# Designing a nanobody against a molybdopterin synthase sulfur carrier subunit

The target is the molybdopterin synthase sulfur carrier subunit from Ruficoccus amylovorans.

Target sequence: MKQIKILYFGQLRQARGLAEETVNTPAETLAELFTLQSASHGLTLASRHLKMARNDEFCPPAEALCDGDTVAFLPPVCGG

Starting nanobody, numbered sequentially along the chain: QVKLEESGGGLVQAGGSLRLSCAASGSVHSLTYMGWFRQAPGKEREFVADINVIEDRTYYADSVKGRFTIYRDNYKNTVYLQMNSLKPEDTAVYYCNAQRIGRMKSYWGQGTQVTVSS

Backbone model:
């Protein structure tokens, strides 16, 4: 289990109901984390449409998570 | 680089109304979303309402639908939250938020207290 801080941008804020949260997760990658969060909270935006960032740097969704990371999920602007 | 200034909070009896204002200044030209979150003591900061300032589309939390209305002025730098039929559970500090999605930038105001007494 890793402790991860998640920042939600755009319409993900409405979908999740939060701007940010800290979770304990078994997810190994950012993509896996988003999949778990989507399943838990009914987020309807597919992960292929998101930009993802780890510790303030954009990264591929397959990038590995480390305990204590901050992750951001950023949907497309204006037309996502 | 963006400053958000909230106003309009206060004490009101249940069933009453308040209007919150959030004025944005600074580098406001590329903001995409402006809206409101609230935080009661011991709880996470939860979404209330926002507006996509490009499309003028509004979104509401289920708990406030039909009671709260978000809108903005013609110059698009000030957003209002009209809160009607207030309940004691609406008591919280209300924070304005603005986001510049393409640059991973999110801005928060200092908050304004709303207290709804029964």
């Amino acid at each position: 289990m890793k402790q991860i801080k998640i920042l939600y941008f755009g319409q993900l804020r409405q979908a999740r109901g939060l701007a940010e949260e800290t979770v304990n997760t078994p997810a190994e990658t950012l993509a896996e984390l988003f999949t778990l969060q989507s399943a838990s909270h009914g987020l309807t935006l597919a992960s292929r449409h998101l930009k993802m960032a780890r510790n303030d740097e954009f990264c591929p969704p397959a990038e590995a998570l480390c305990d204590g990371d901050t992750v951001a999920f950023l949907p497309p602007v204006c037309g996502g | 680089q963006v400053k958000l200034e909230e106003s309009g909070g206060g004490l009101v009896q249940a069933g009453g109304s308040l209007r919150l204002s959030c004025a944005a200044s600074g580098s406001v030209h590329s903001l995409t979303y402006m809206g409101w979150f609230r935080q009661a003591p011991g709880k996470e900061r939860e979404f209330v309402a926002d507006i996509n300032v490009i499309e003028d589309r509004t979104y509401y939390a289920d708990s406030v639908k039909g009671r709260f209305t978000i809108y903005r002025d013609n110059y698009k730098n000030t957003v209002y939250l009209q809160m009607n039929s207030l309940k004691p559970e609406d008591t919280a500090v209300y924070y304005c938020n603005a986001q510049r999605i393409g640059r991973m930038k999110s801005y928060w105001g200092q908050g304004t207290q709303v207290t709804v007494s029964s």

Every structure and binding outcome here is a computed prediction, not a measurement.

## 1. Q99P

In the binder's CDR3, Q99 hydrogen-bonds to the target's R13 and the backbone of Y8 and G10, and lies against F9. How does proline compare with the incumbent, the best design so far and for now the starting nanobody?

The mutant is predicted to bind far more weakly, and no reliable binding pose emerges. Proline cannot make those side-chain hydrogen bonds and may also distort the loop.

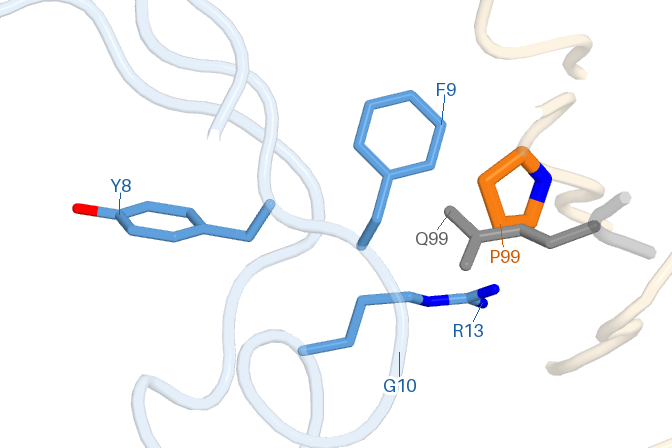
Q99P beside target Y8, F9, G10 and R13, with the old side chain in gray, the new one in orange and target residues in blue. In every panel, a dashed line is a polar contact in that particular model; the description keeps to bonds found in a majority of the models.

## 2. M104L

The binder's M104, also in CDR3, rests against target A53, D56, F58 and L74. What happens with leucine?

This mutant ranks worse, and its placement on the target is uncertain. Both side chains are hydrophobic, so the difference probably lies in shape.

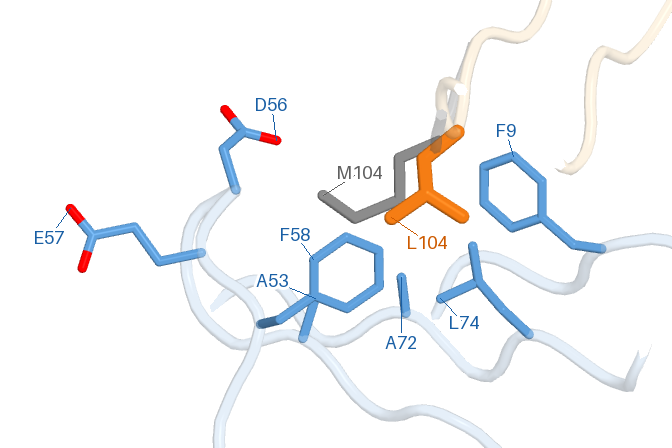
M104L overlaid on the incumbent's pose, near target A53, D56, F58 and L74.

## 3. Y33A

In CDR1, the binder's Y33 lies against target G10. What follows from trimming it to alanine?

The swap is predicted to destabilize the complex severely, leaving no trustworthy pose. Glycine has no side chain, so a broad ring can settle close to its backbone, a space that alanine probably leaves empty.

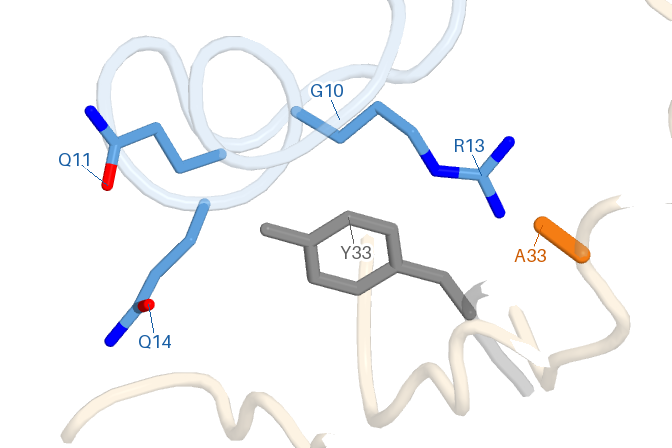
Y33A with target G10, Q11, R13 and Q14.

## 4. N97V+I101H

In the binder's CDR3, N97 hydrogen-bonds to target R13, while I101 touches target L74 and V77. How does a mutant with valine and histidine at these positions fare?

It ranks far worse and cannot be placed with confidence. Valine gives up a hydrogen bond, and histidine brings polarity to a hydrophobic patch. Either or both could be responsible.

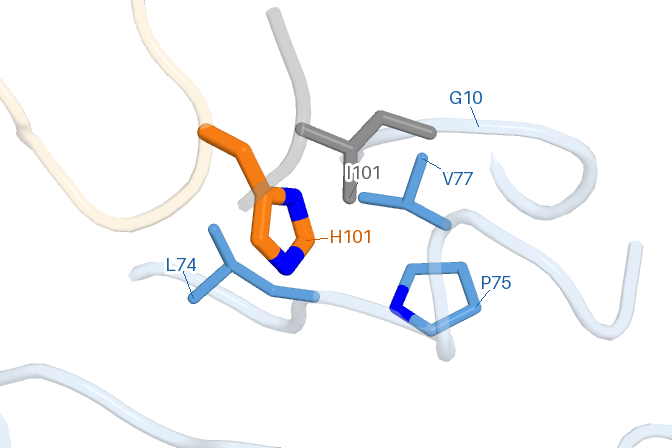
I101H near target G10, L74, P75 and V77.

## 5. S106W

The binder's S106, in CDR3, has no persistent contact with the target. What does tryptophan do here?

The mutant is predicted to bind worse, with no dependable pose. Serine had no steady contact to lose, so the bulky ring may be crowding the interface or disturbing the loop.

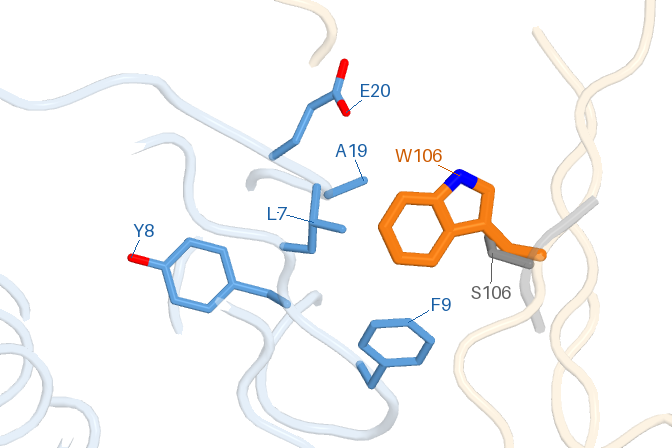
S106W near target L7, Y8, F9, A19 and E20.

## 6. Y33H

Histidine offers a different ring in place of the binder's Y33, which covers target G10. How does it compare?

Predicted binding is much weaker, and the pose is unresolved. Taken with the alanine result, this suggests that a ring alone is insufficient and that tyrosine's size or hydroxyl matters.

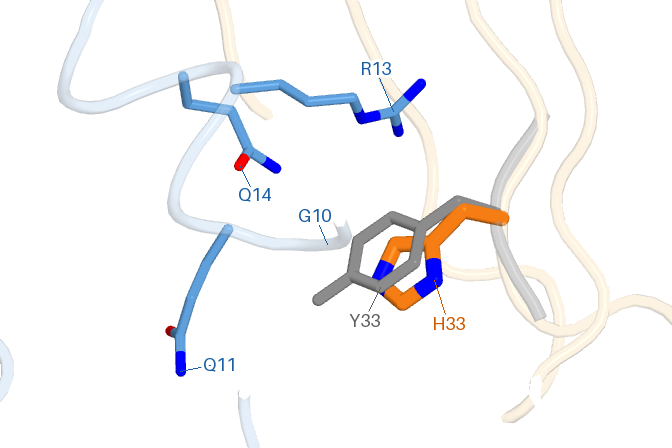
Y33H overlaid on the incumbent's pose, near target G10, Q11, R13 and Q14.

## 7. S106Q

What if the binder's S106, which makes no steady target contact, becomes glutamine?

The mutant is predicted to bind more tightly and becomes the incumbent. Q106 only grazes target A19 and E20, while the binder's Y33 gains contact with target R13. A flexible polar chain may fit where tryptophan does not, though such light contacts explain little of the gain.

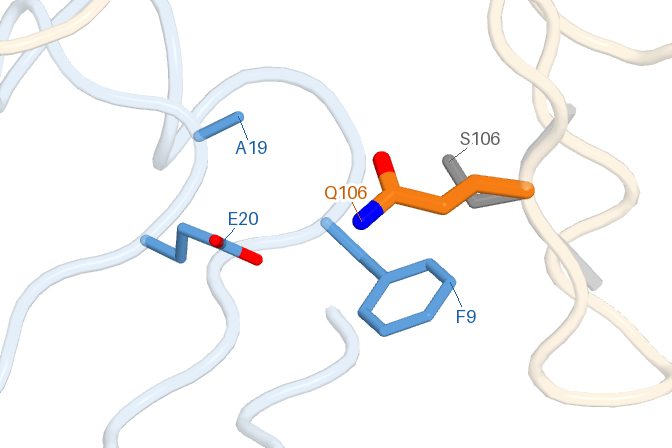
S106Q beside target F9, A19 and E20.

## 8. M104I

The binder's M104 still meets target A53, D56, F58 and L74. How does isoleucine fare in the new incumbent?

It ranks worse. I104 keeps target A53, F58 and L74, drops D56 and adds F9 and E57. Elsewhere, the binder's F37 loses target L18, and its Q99 loses the hydrogen bond to target R13. In this background, fitting the branched side chain seems to cost contacts farther away.

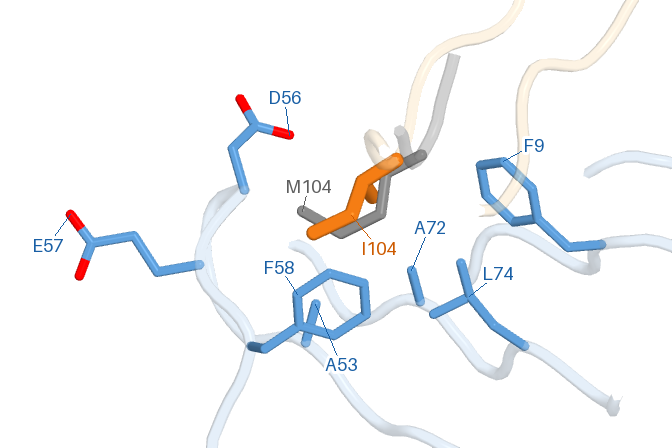
M104I among target F9, A53, D56, E57, F58 and L74.

## 9. D50N+Y59L

In the binder's CDR2, D50 forms a salt bridge with target R13 and a hydrogen bond with target Q14, which the binder's Y59 also touches. What do asparagine and leucine do together?

The pair is predicted to destabilize the complex greatly, and no convincing pose is found. Asparagine lacks the charge for a salt bridge, and leucine removes an aromatic face. Their effects cannot be separated here.

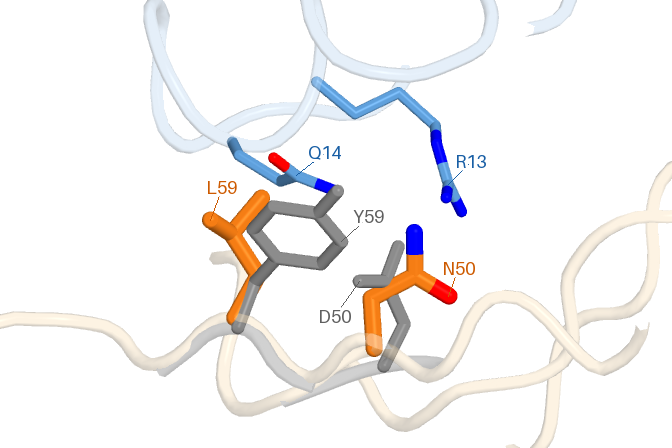
D50N+Y59L overlaid on the incumbent's pose, with target R13 and Q14.

## 10. Y33H+D50S

The binder's Y33 now touches target G10 and R13, and its D50 engages target R13 and Q14. What is the effect of histidine and serine in their places?

The mutant ranks far worse, with an uncertain pose. Serine cannot keep the salt bridge, but Y33H alone was already very costly in the starting design, so this says little about D50S itself.

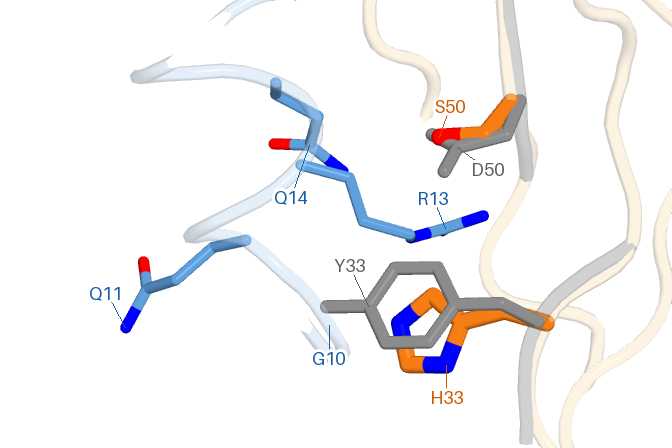
Y33H+D50S overlaid on the incumbent's pose, with target G10, Q11, R13 and Q14.

## 11. G102F

The binder's G102, in CDR3, just brushes target F58. What changes with phenylalanine?

Predicted binding is about the same, and the incumbent stays. F102 reaches target V77, but the added contact brings no net gain, perhaps because it lies at the rim or is offset by the loss of glycine's flexibility.

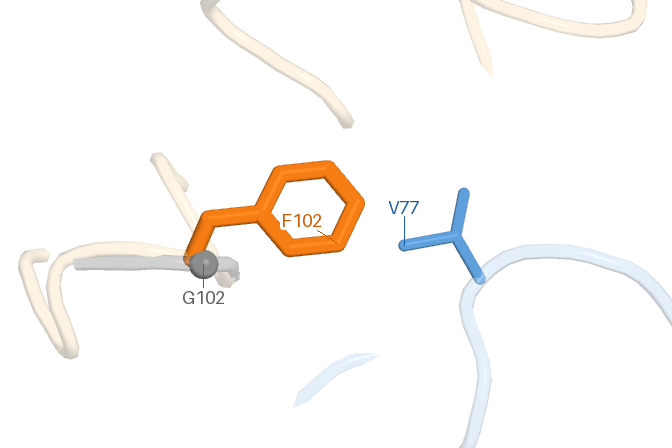
G102F next to target V77.

## 12. Q99D

The binder's Q99 hydrogen-bonds to target R13 and the backbone of Y8 and G10, and touches F9. How does the shorter, charged aspartate compare?

The swap is predicted to stabilize the complex and is carried forward alongside S106Q. D99 forms a salt bridge with target R13 while keeping the F9 contact and the G10 hydrogen bond. The binder's Q106 takes over the bond to the target's Y8 backbone and also meets F9, although the binder's Y33 loses target R13. Charge pairing with the arginine is the likely benefit.

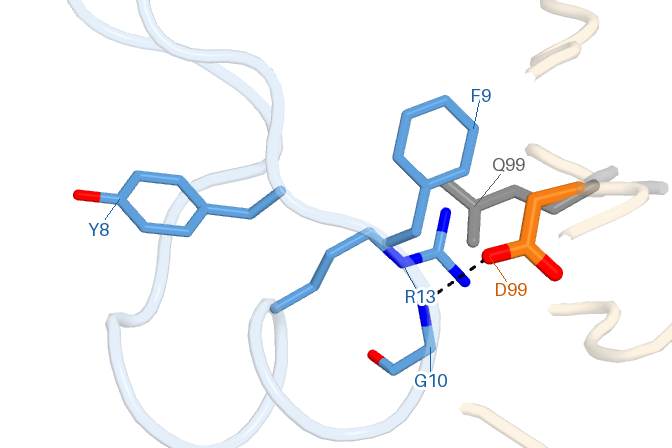
Q99D with target Y8, F9, G10 and R13.

## 13. D50E

The binder's D50 makes a salt bridge to target R13 and a hydrogen bond to target Q14. What happens when the acid is one carbon longer?

The mutant is predicted to bind far worse. E50 makes the same contacts, and the only loss is between the binder's T32 and target V77. That hardly explains so large a drop, though the extra length may strain a closely fitted site.

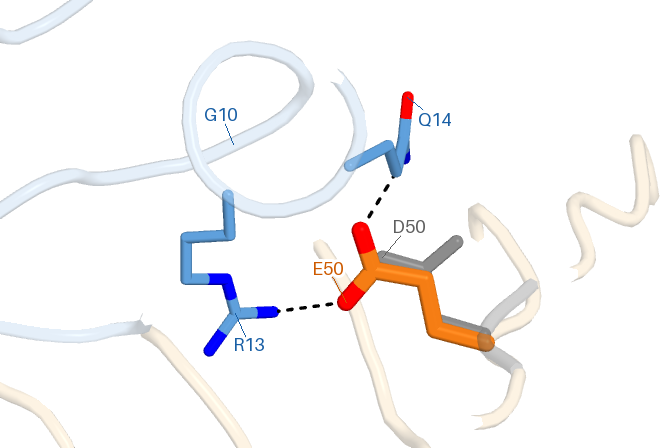
D50E near target G10, R13 and Q14.

## 14. I101M+G102Q

The binder's I101 now lies against target F9, G10 and L74, while its G102 skims target F58. How do methionine and glutamine fare?

Together they rank worse. M101 keeps target F9 and G10 but trades L74 for P75 and V77, and Q102 finds no lasting partner. Losing L74 could matter, but neither swap is tested alone.

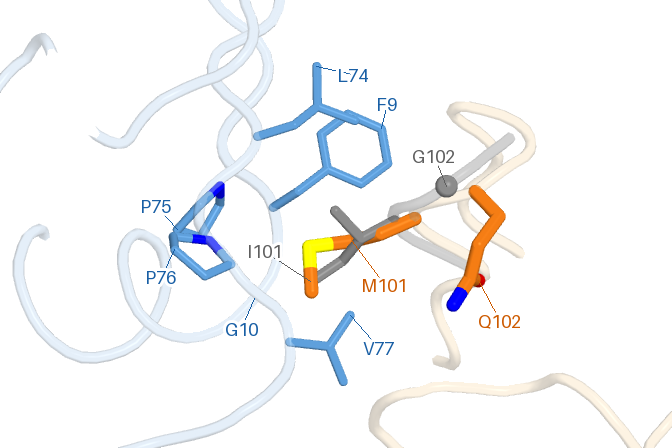
I101M+G102Q near target F9, G10, L74, P75 and V77.

## 15. E55W+Y59T

In CDR2, the binder's E55 touches target C78 and hydrogen-bonds to the backbone of target G79, while its Y59 rests on target Q14. What do tryptophan and threonine do?

The mutant is predicted to bind much more weakly. W55 keeps the C78 contact without the hydrogen bond, and T59 still touches Q14. The lost bond, the smaller side chain at 59, or both may account for the result.

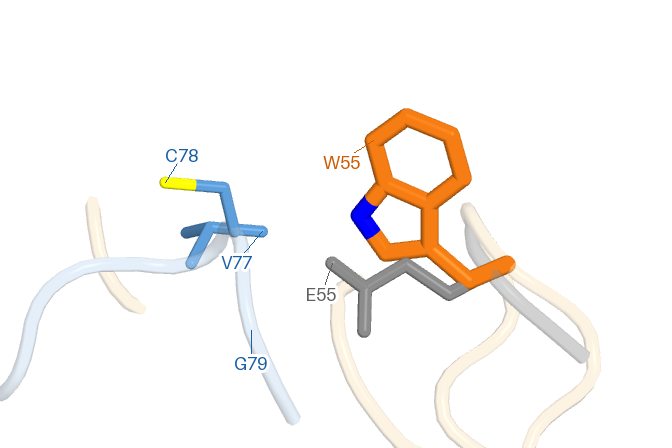
E55W beside target V77, C78 and G79.

## 16. T32D+M104I

The binder's T32, in CDR1, touches target V77, and its M104 meets target A53, D56, F58 and L74. What comes of aspartate and isoleucine together?

The mutant is predicted to bind better, and both swaps join the incumbent. D32 still touches V77, I104 makes the same contacts as in mutant 8, and the binder's F47 gains target R13.

M104I alone ranked worse, but that was before Q99D. The gain could come from T32D, from isoleucine suiting the D99 background, or from the combination. The contacts do not settle it.

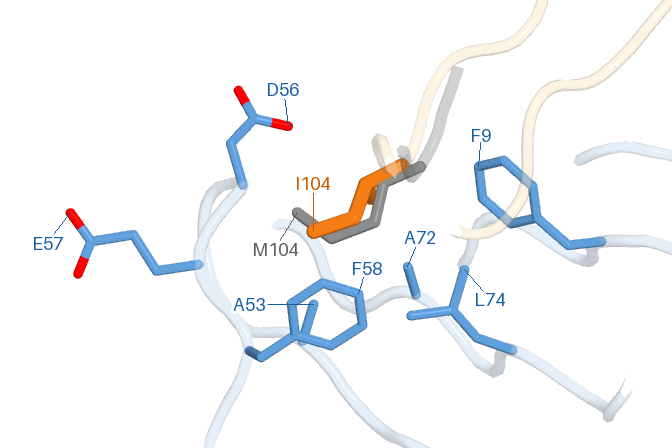
M104I among target F9, A53, D56, E57, F58 and L74.

## 17. D99A

The binder's D99 pairs with target R13, hydrogen-bonds to the G10 backbone and touches F9. What is the effect of alanine?

It ranks worse. A99 retains only F9, while the binder's D50 loses target Q14 and its Q106 loses the bond to target Y8. The binder's I54, Y59 and Y60 gain contacts with target V77, Q11 and Q14 respectively, apparently without making up the loss. The acid probably helps organize the surrounding polar network.

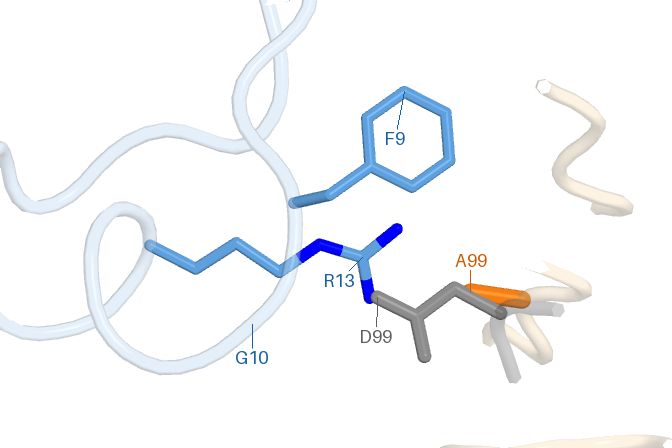
D99A with target F9, G10 and R13.

## 18. Y33V

The binder's Y33 lies against target G10. How does the compact, hydrophobic valine compare?

The swap is predicted to destabilize the complex sharply, so the incumbent stays. V33 only grazes target G10 and R13, and the binder's F47 loses its R13 contact. Like alanine and histidine, valine is probably too small to fill tyrosine's place.

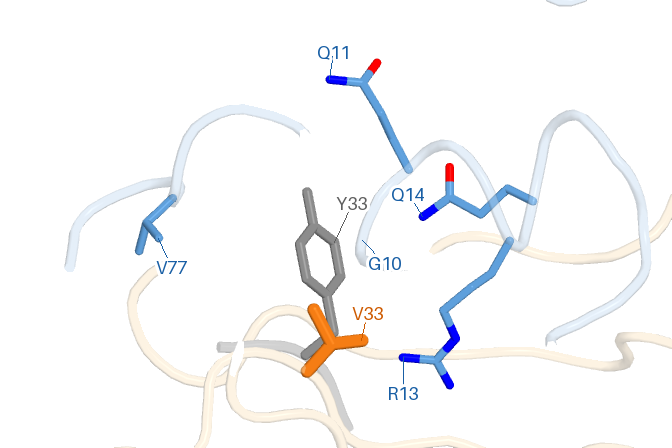
Y33V near target G10, Q11, R13, Q14 and V77.

## The best design and what the target favors

Mutant 16, carrying T32D+Q99D+M104I+S106Q, is the best overall. It ranks far better than the starting nanobody, and its interface is predicted with confidence.

Final sequence: QVKLEESGGGLVQAGGSLRLSCAASGSVHSLDYMGWFRQAPGKEREFVADINVIEDRTYYADSVKGRFTIYRDNYKNTVYLQMNSLKPEDTAVYYCNADRIGRIKQYWGQGTQVTVSS

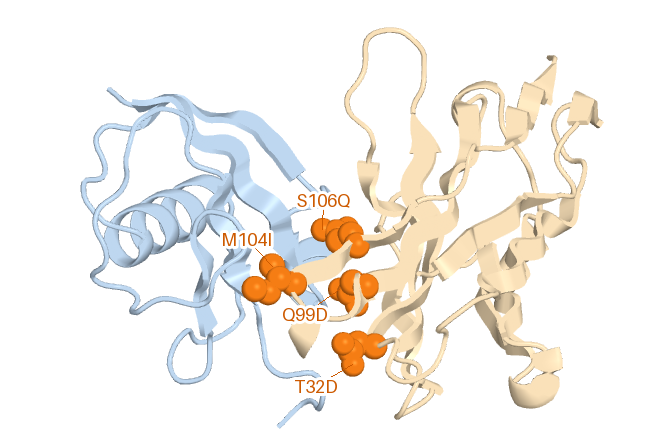
The whole final complex, with the target in pale blue, the binder in pale orange and side chains that differ from the start as orange spheres.

The predictions favor short acids around the target's R13, with aspartates at binder positions 50 and 99 and a hydrogen bond from the binder's N97. They also favor tyrosine at 33 over target G10, and glutamine at 106, which can reach the target's Y8 backbone.

The target's hydrophobic surface around F9, A53, F58, L74 and V77 is met by isoleucines at binder positions 101 and 104, though the preference at 104 may depend on other swaps. The binder's framework residues F37, E44, F47 and W108 cover parts of target R13 to A19, but their importance is untested. Binder D32, E55 and Y59 meet target V77, G79 and Q14 respectively, with evidence only from paired swaps.

In the binder, the predictions argue against smaller residues at 33, a longer acid at 50, proline or alanine at 99, leucine at 104 and tryptophan at 106. Extra bulk at 102 brings no predicted benefit.